The starting design was a helical minibinder of 65 residues, set against a short-chain dehydrogenase/reductase (SDR) from Rhodospirillales. All structures and outcomes described here were computed, not measured in the laboratory.

Target sequence: MRAVVIGASAGLGLALAEELARRGDRLLLVARDGRDLDASARDLSLRYGTEVDWLAADLGLEDASGLAQAMVGRLGGIDAAFLVAGLGDDADDGAMAESLLRRLAAVNFTGPVAVINALLPDLLRSSPEAHLIGIGSVAAIRGRSRNMVYGAAKRGLEFYFEALRHRLSGTGCSVQFYRVGFMDTTMLGNRTAGLLVASPASIARKIVARLGKRRGMAYLPRWWGLIALGLRLLPWALYRRLKI

Starting binder sequence: MSKEERKGYEFARKFLIKLVKKYAKYSGKSKDPKYQEFLGKMKKAKTEKTLKTLFYKAVRYLFEQ

In silico complex, binder last:
């Protein structure tokens, strides 16, 4: 399988790249810093004996058509795209400088959407099947006074992937979107802080094991679905009192 | 269910129980017998499906009072 991992320099993106390399897939790693990508690509190629290439790109700045053409050219076609890139900031609480606000929206939403849109023709040419995987966040469950622009962008990305899944239904291209919880649960009042933080490796294994399966929209880890249910159904009179 | 998944489920169950208790307190229903029945069932719930159903019923009951 010829796969691009966008946001591959660290965390879940790097864990996905490793899982795909272990399968023997041909990879293109995409992120901002080429030095980290070069090191990772060499390491994965040596450890798993597969072709791993890299491309430095900034989704907030790039021409989406040019970037998509470069990705497809480097791989010699494309069978899967994993959209993992994300950018957050501690100042994302309604007082953020306009330039940083615009950058968060570009990196987390408009850039990714533009790149996916440009890749669609090549994904639809894949045989026997293609895969498009998006990564959201539990920060997007319900609006709160933190991660305001980030959460809005990831919510928008979730909507876009749901629309893609509908549009590509009946094609050879499966669409899946995972809302991932890496957050420390202490903000939810858990005295056992840090015990429930999911490892990037465990999440990556589940995503790869589920490629092309029927479930298109899910929480990882799965139990975040219960947290999401509680937070979304809470009446405003109670929600406004949560310090999250 | 793995040990990791079971721990996560138990955390999420306790979180939902905490929310139902807060809602009962806010609405003055902490001693309501039907609420206490839902709470007791949530404390013993073993599956996501059962827990979701109980949470919905408890919230609707408390909201509609």
């Amino acid at each position: 399988m010829r796969a691009v991992v966008i946001g591959a320099s660290a965390g879940l993106g790097l864990a996905l790249a490793e899982e795909l390399a272990r399968r023997g897939d041909r990879l293109l790693l995409v992120a901002r810093d080429g030095r980290d990508l070069d090191a990772s690509a060499r390491d994965l190629s040596l450890r798993y004996g597969t072709e791993v290439d890299w491309l430095a790109a900034d989704l907030g700045l790039e021409d989406a058509s040019g970037l998509a053409q470069a990705m497809v050219g480097r791989l010699g076609g494309i069978d899967a795209a994993f959209l993992v890139a994300g950018l957050g900031d501690d100042a994302d609480d309604g007082a953020m400088a306009e330039s940083l606000l615009r950058r968060l929206a570009a990196v987390n939403f408009t850039g990714p959407v533009a790149v996916i849109n440009a890749l669609l023709p090549d994904l639809l040419r894949s045989s026997p099947e293609a895969h498009l995987i998006g990564i959201g966040s539990v920060a997007a469950i319900r609006g709160r006074s933190r991660n305001m622009v980030y959460g809005a962008a990831k919510r928008g990305l979730e909507f876009y992937f749901e629309a893609l899944r509908h549009r590509l239904s009946g094609t050879g291209c499966s669409v899946q979107f995972y809302r991932v919880g890496f957050m420390d649960t202490t903000m939810l009042g858990n005295r056992t802080a840090g015990l429930l933080v999911a490892s990037p490796a465990s999440i990556a294994r589940k995503i790869v094991a589920r490629l092309g399966k029927r479930r298109g929209m899910a929480y990882l880890p799965r139990w975040w679905g219960l947290i999401a249910l509680g937070l979304r159904l809470l009446p405003w009179a109670l929600y406004r009192r949560l310090k999250i | 269910m793995s040990k990791e998944e079971r721990k996560g489920y138990e955390f999420a169950r306790k979180f939902l129980i905490k929310l139902v208790k807060k809602y009962a307190k806010y609405s003055g229903k902490s001693k309501d017998p039907k609420y206490q029945e839902f709470l007791g069932k949530m404390k013993k719930a073993k599956t996501e499906k059962t827990l979701k159903t109980l949470f919905y019923k408890a919230v609707r009951y408390l909201f509609e009072q």

Binder helices 1 and 3 covered a largely hydrophobic surface running from the target's W223 to L238, with salt bridges from binder E5 and E48 to target K206 and R222, respectively. Below, residues numbered up to 65 are the binder's and higher numbers are the target's. Each variant was compared with its parent, the best design so far.

The first variant was K7A/E48Y. K7, on helix 1, had grazed L196, while E48, on helix 3, had paired with R222 and touched L226. The mutations were predicted to be helpful and were kept. A7 and the unchanged E4 now met L195, and Y48 lay against R222, W223 and L226, although F11 left N190. Broader packing may have outweighed the lost salt bridge.

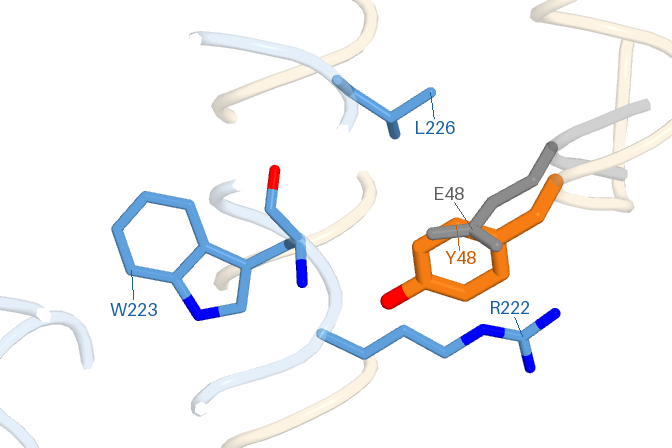
E48Y beside target R222, W223 and L226, with the old side chain gray, the new one orange and target residues blue. Only one of the repeated predictions is pictured each time, with dashes for its possible hydrogen bonds; only those that persist from model to model count as bonds in the text.

E4Y/L16D changed two helix 1 residues that rested on L195 and L226, respectively. This pair was predicted to be very harmful. No reliable placement of the binder emerged, plausibly because aspartate brought a charge against a nonpolar surface.

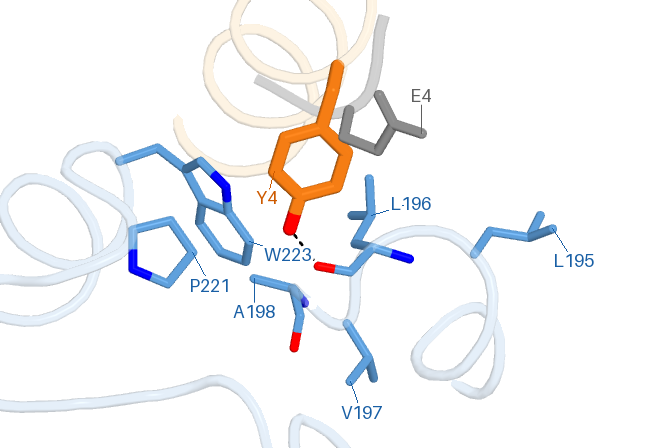
E4Y near target L195, L196 and W223.

In F11Y/L51F/Y56F, the old F11 of helix 1 had contacted L196, W223 and I227; on helix 3, L51 had met L226 and Y56 had brushed L233. The prediction was of a strongly harmful change. F51 retained L226, but Y11 lost I227, F56 had no stable partner, and E4, Y48 and F55 also lost packing. Added bulk at 11 or 51 may have unsettled the fit.

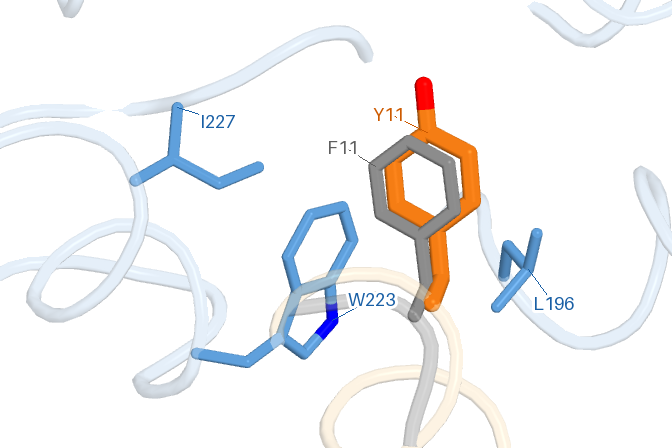
F11Y among target L196, W223 and I227.

Y23W/L51I replaced a helix 1 tyrosine lying on P235 and L238, along with the leucine on L226. Predicted to be helpful, this variant became the parent. I51 stayed on L226, while W23 kept the tyrosine's partners and added L234. The larger indole probably covered this patch better, though neither mutation was tested alone.

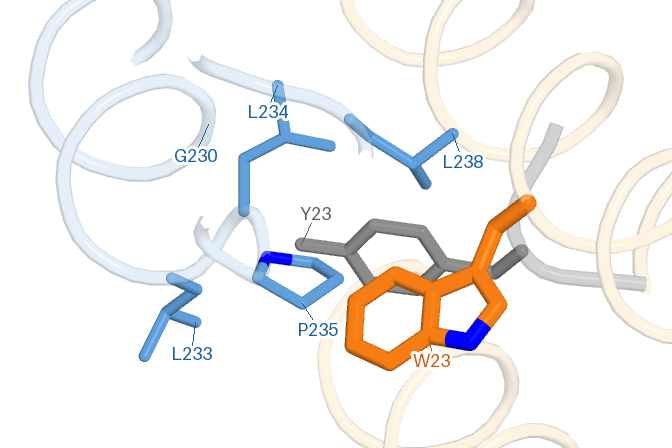
Y23W against target L234, P235 and L238.

Next came E5R/A7V/F55Y. By now E5 lacked a consistent partner and A7 only grazed L196, whereas F55, on helix 3, covered L229, G230 and L233. The combination was predicted to be very harmful. V7 packed against L196 and Y55 added a hydrogen bond to the G230 backbone, but R5 approached R222 and Y56 lost L233. Repulsion between the arginines was a likely cost.

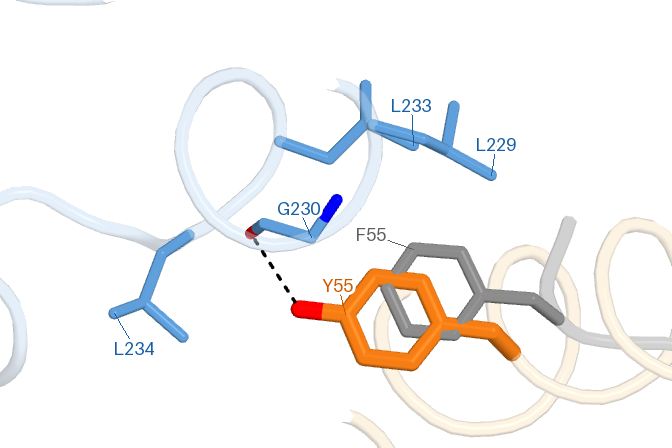
F55Y over target L229, G230 and L233.

G8W/F11I altered a helix 1 glycine lightly touching L196 and W223, and the phenylalanine contacting both of these and I227. Together they were predicted to be severely harmful. The binder could not be positioned with confidence, perhaps because tryptophan did not fit where glycine had allowed a close approach.

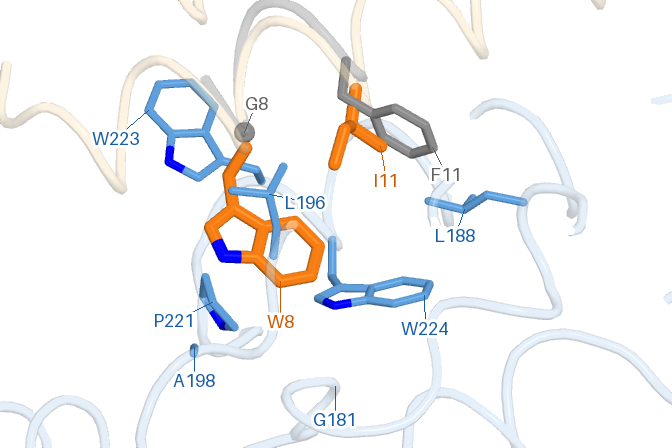
G8W/F11I near target L188, L196, W223 and W224.

W23Y/Y48F changed the tryptophan on L234, P235 and L238, and the tyrosine on R222, W223 and L226, which in this parent also hydrogen bonded to the W223 backbone. The predicted effect was harmful. Y23 no longer reached L234, and F48 kept its packing without the hydrogen bond. Either loss, or their sum, could have been responsible.

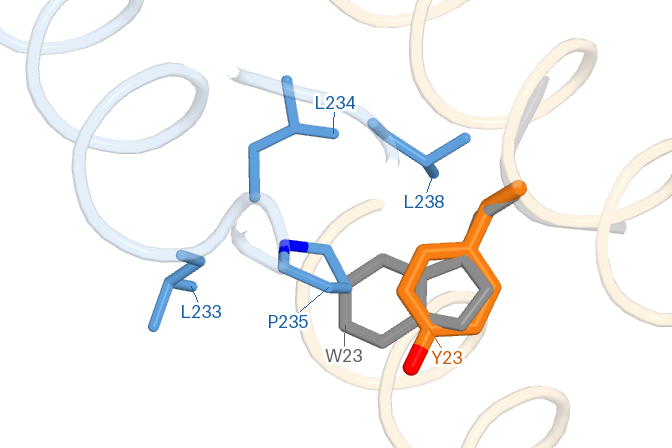
W23Y beside target L234, P235 and L238.

A7W/Y48E replaced the alanine grazing L196 and that same tyrosine on R222, W223 and L226. It was predicted to be highly harmful. W7 met L196 and W223, while E48 kept L226 and regained the R222 salt bridge but lost all contact with W223. A ring seemed to suit position 48 better than a charge, although the bulky W7 may have contributed.

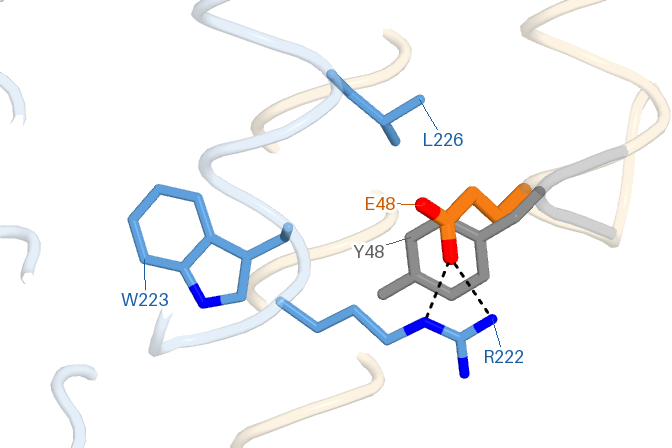
Y48E with target R222, W223 and L226.

F11Y/Y26F/F55S changed three rings: F11 on L196, W223 and I227; helix 1's Y26 on A237, L238 and R241; and F55 on L229, G230 and L233. A very harmful effect was predicted. Y11 shifted to L188 and L196, F26 lost R241, and S55 scarcely reached the target. W23 also left L238. New contacts from F15 and V59 apparently could not replace the lost aromatic packing.

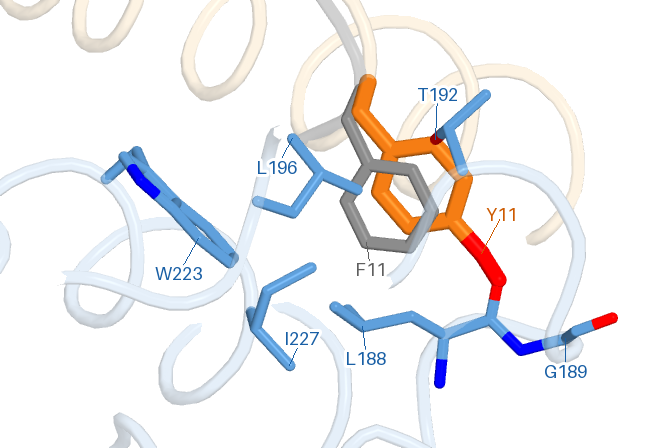
F11Y near target L188, L196, W223 and I227.

F15L/Y56V shortened a helix 1 residue on I227 and L231 and a helix 3 residue on L229 and L233. This was predicted to be strongly harmful. L15 held only I227, V56 merely brushed its former partners, and F11 and A12 lost contacts too. The smaller side chains probably left the interface underfilled.

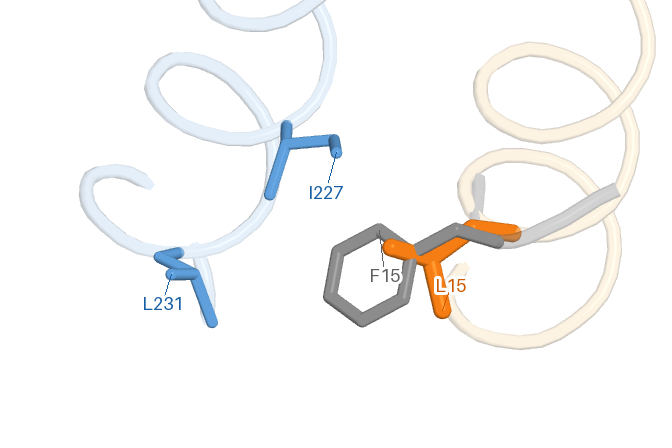
F15L against target I227 and L231.

L16R/F55Q exchanged the leucine on L226 and the phenylalanine over L229, G230 and L233. The variant was predicted to be severely harmful. It gave no dependable binding arrangement, suggesting that this hydrophobic center poorly accommodated charged or strongly polar groups.

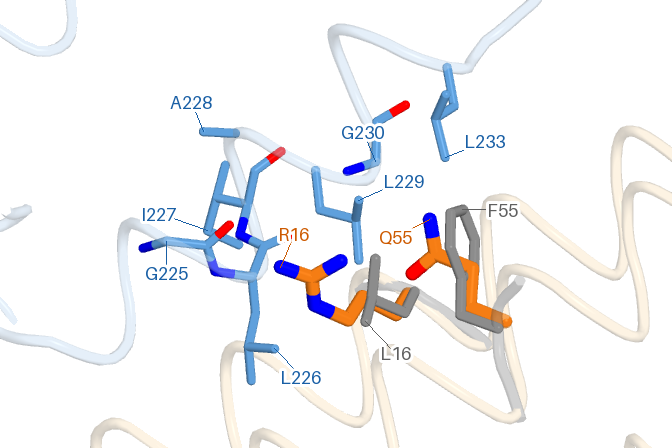
L16R/F55Q, laid onto the parent's pose, near target L226, L229, G230 and L233.

F11H/K22E/F55Y involved F11 on L196, W223 and I227, helix 1's K22 skimming L238, and F55 on L229, G230 and L233. The set was predicted to be harmless but brought no gain, so the parent stayed. H11 lost I227, E22 formed a salt bridge with R241, and Y55 added a hydrogen bond to the G230 backbone. These changes may have offset one another.

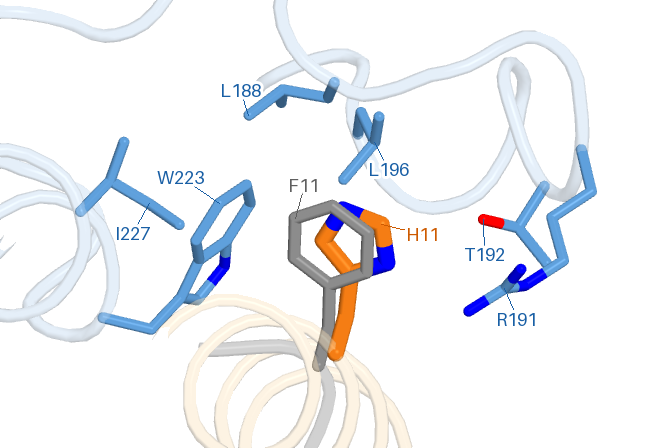
F11H among target L196, W223 and I227.

In K22M/Y26H/Y56R, the lysine had skimmed L238, Y26 had covered A237, L238 and R241, and Y56 had lain on L229 and L233. These mutations were predicted to be helpful and were carried forward. M22 reached L242, H26 kept only L238, and R56 made only glancing contact. Methionine's new hydrophobic partner may have mattered, but contacts alone did not explain the net gain.

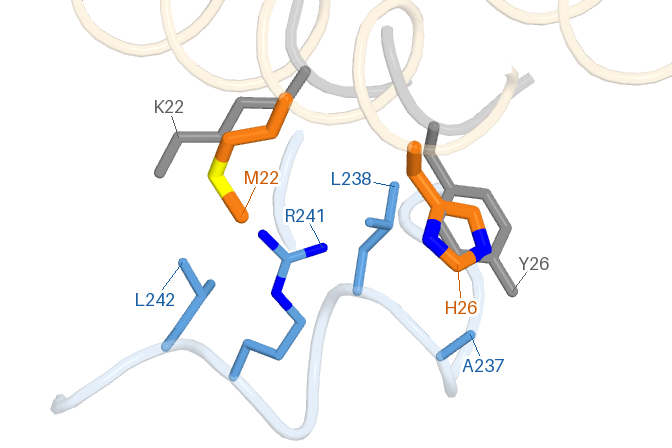
K22M/Y26H beside target A237, L238, R241 and L242.

W23Y/K52E changed the tryptophan on L234, P235 and L238 and a helix 3 lysine lying across L226 and L229. Predicted to be harmless, with no advantage, it was not adopted. E52 kept only L229, but Y23 retained the tryptophan's partners and hydrogen bonded to the backbones of L233 and L234, while F63 gained P235. Those additions may have compensated for the smaller ring.

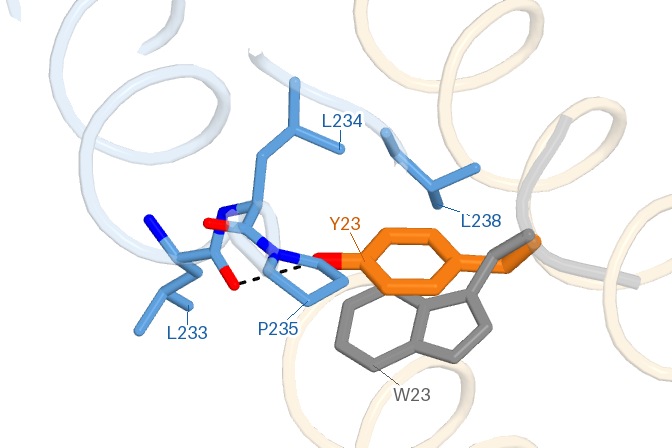
W23Y with target L233, L234, P235 and L238.

V20A/Y48F altered a helix 1 valine without a regular target partner and the tyrosine on R222, W223 and L226. The predicted effect was neutral, and the parent was retained. A20 remained unengaged and F48 packed as before. Y48 had shown no backbone hydrogen bond in this parent, so its hydroxyl was probably dispensable.

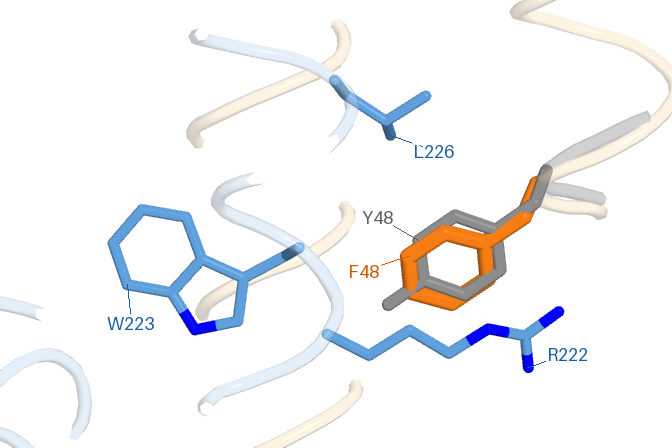
Y48F against target R222, W223 and L226.

L19F/I51F/R56Y replaced helix 1's L19 on G230 and L234, I51 on L226, and R56 at the edge of L229 and L233. The result was predicted to be very harmful. F19 added L231 and L242, F51 kept L226, and Y56 and M22 packed more extensively, yet F55 lost L233. The contacts offered no clear explanation, though crowding by the larger rings was possible.

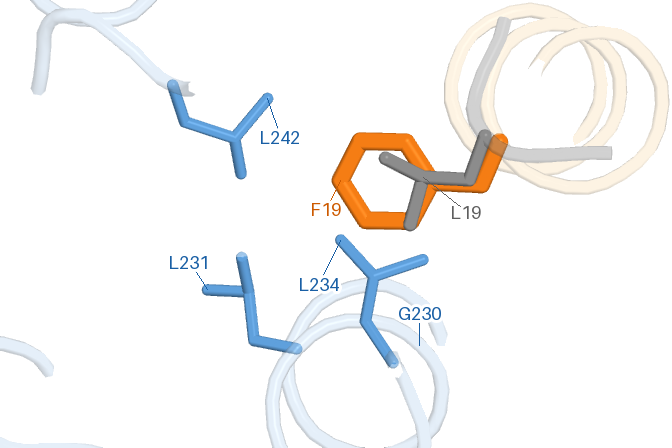
L19F among target G230, L231, L234 and L242.

The best design therefore carried K7A/K22M/W23's parent mutation Y23W together with Y26H/E48Y/L51I/Y56R. It was predicted to be far better than the start, with a confidently modelled interface.

Final binder sequence: MSKEERAGYEFARKFLIKLVKMWAKHSGKSKDPKYQEFLGKMKKAKTYKTIKTLFRKAVRYLFEQ

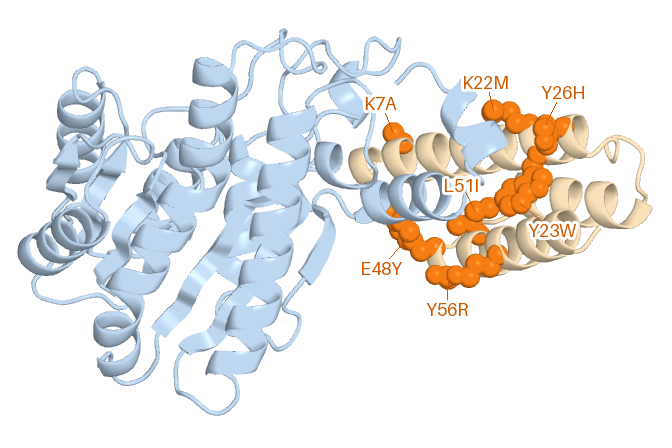
The final complex, with the target pale blue, the binder pale orange and side chains differing from the start as orange spheres.

Overall, the predictions favored closely fitted hydrophobic coverage of this target. In the center, that meant binder rings at 11 (on L196, W223 and I227), 15 (on I227 and L231) and 55 (over L229, G230 and L233), small residues at 8 and 12, and aliphatic side chains at 16 and 51 (on L226) and 19 (on G230 and L234). At one end they favored tyrosine or phenylalanine at 48, against R222, W223 and L226; at the other, tryptophan or sometimes tyrosine at 23, around P235, with methionine at 22 reaching L242. Because mutations always came in groups, the features to avoid remained inferences: charge at 16, a positive residue at 5 near R222, loss of the ring at 15, 48 or 55, and extra bulk at 8, 11, 19 or 51.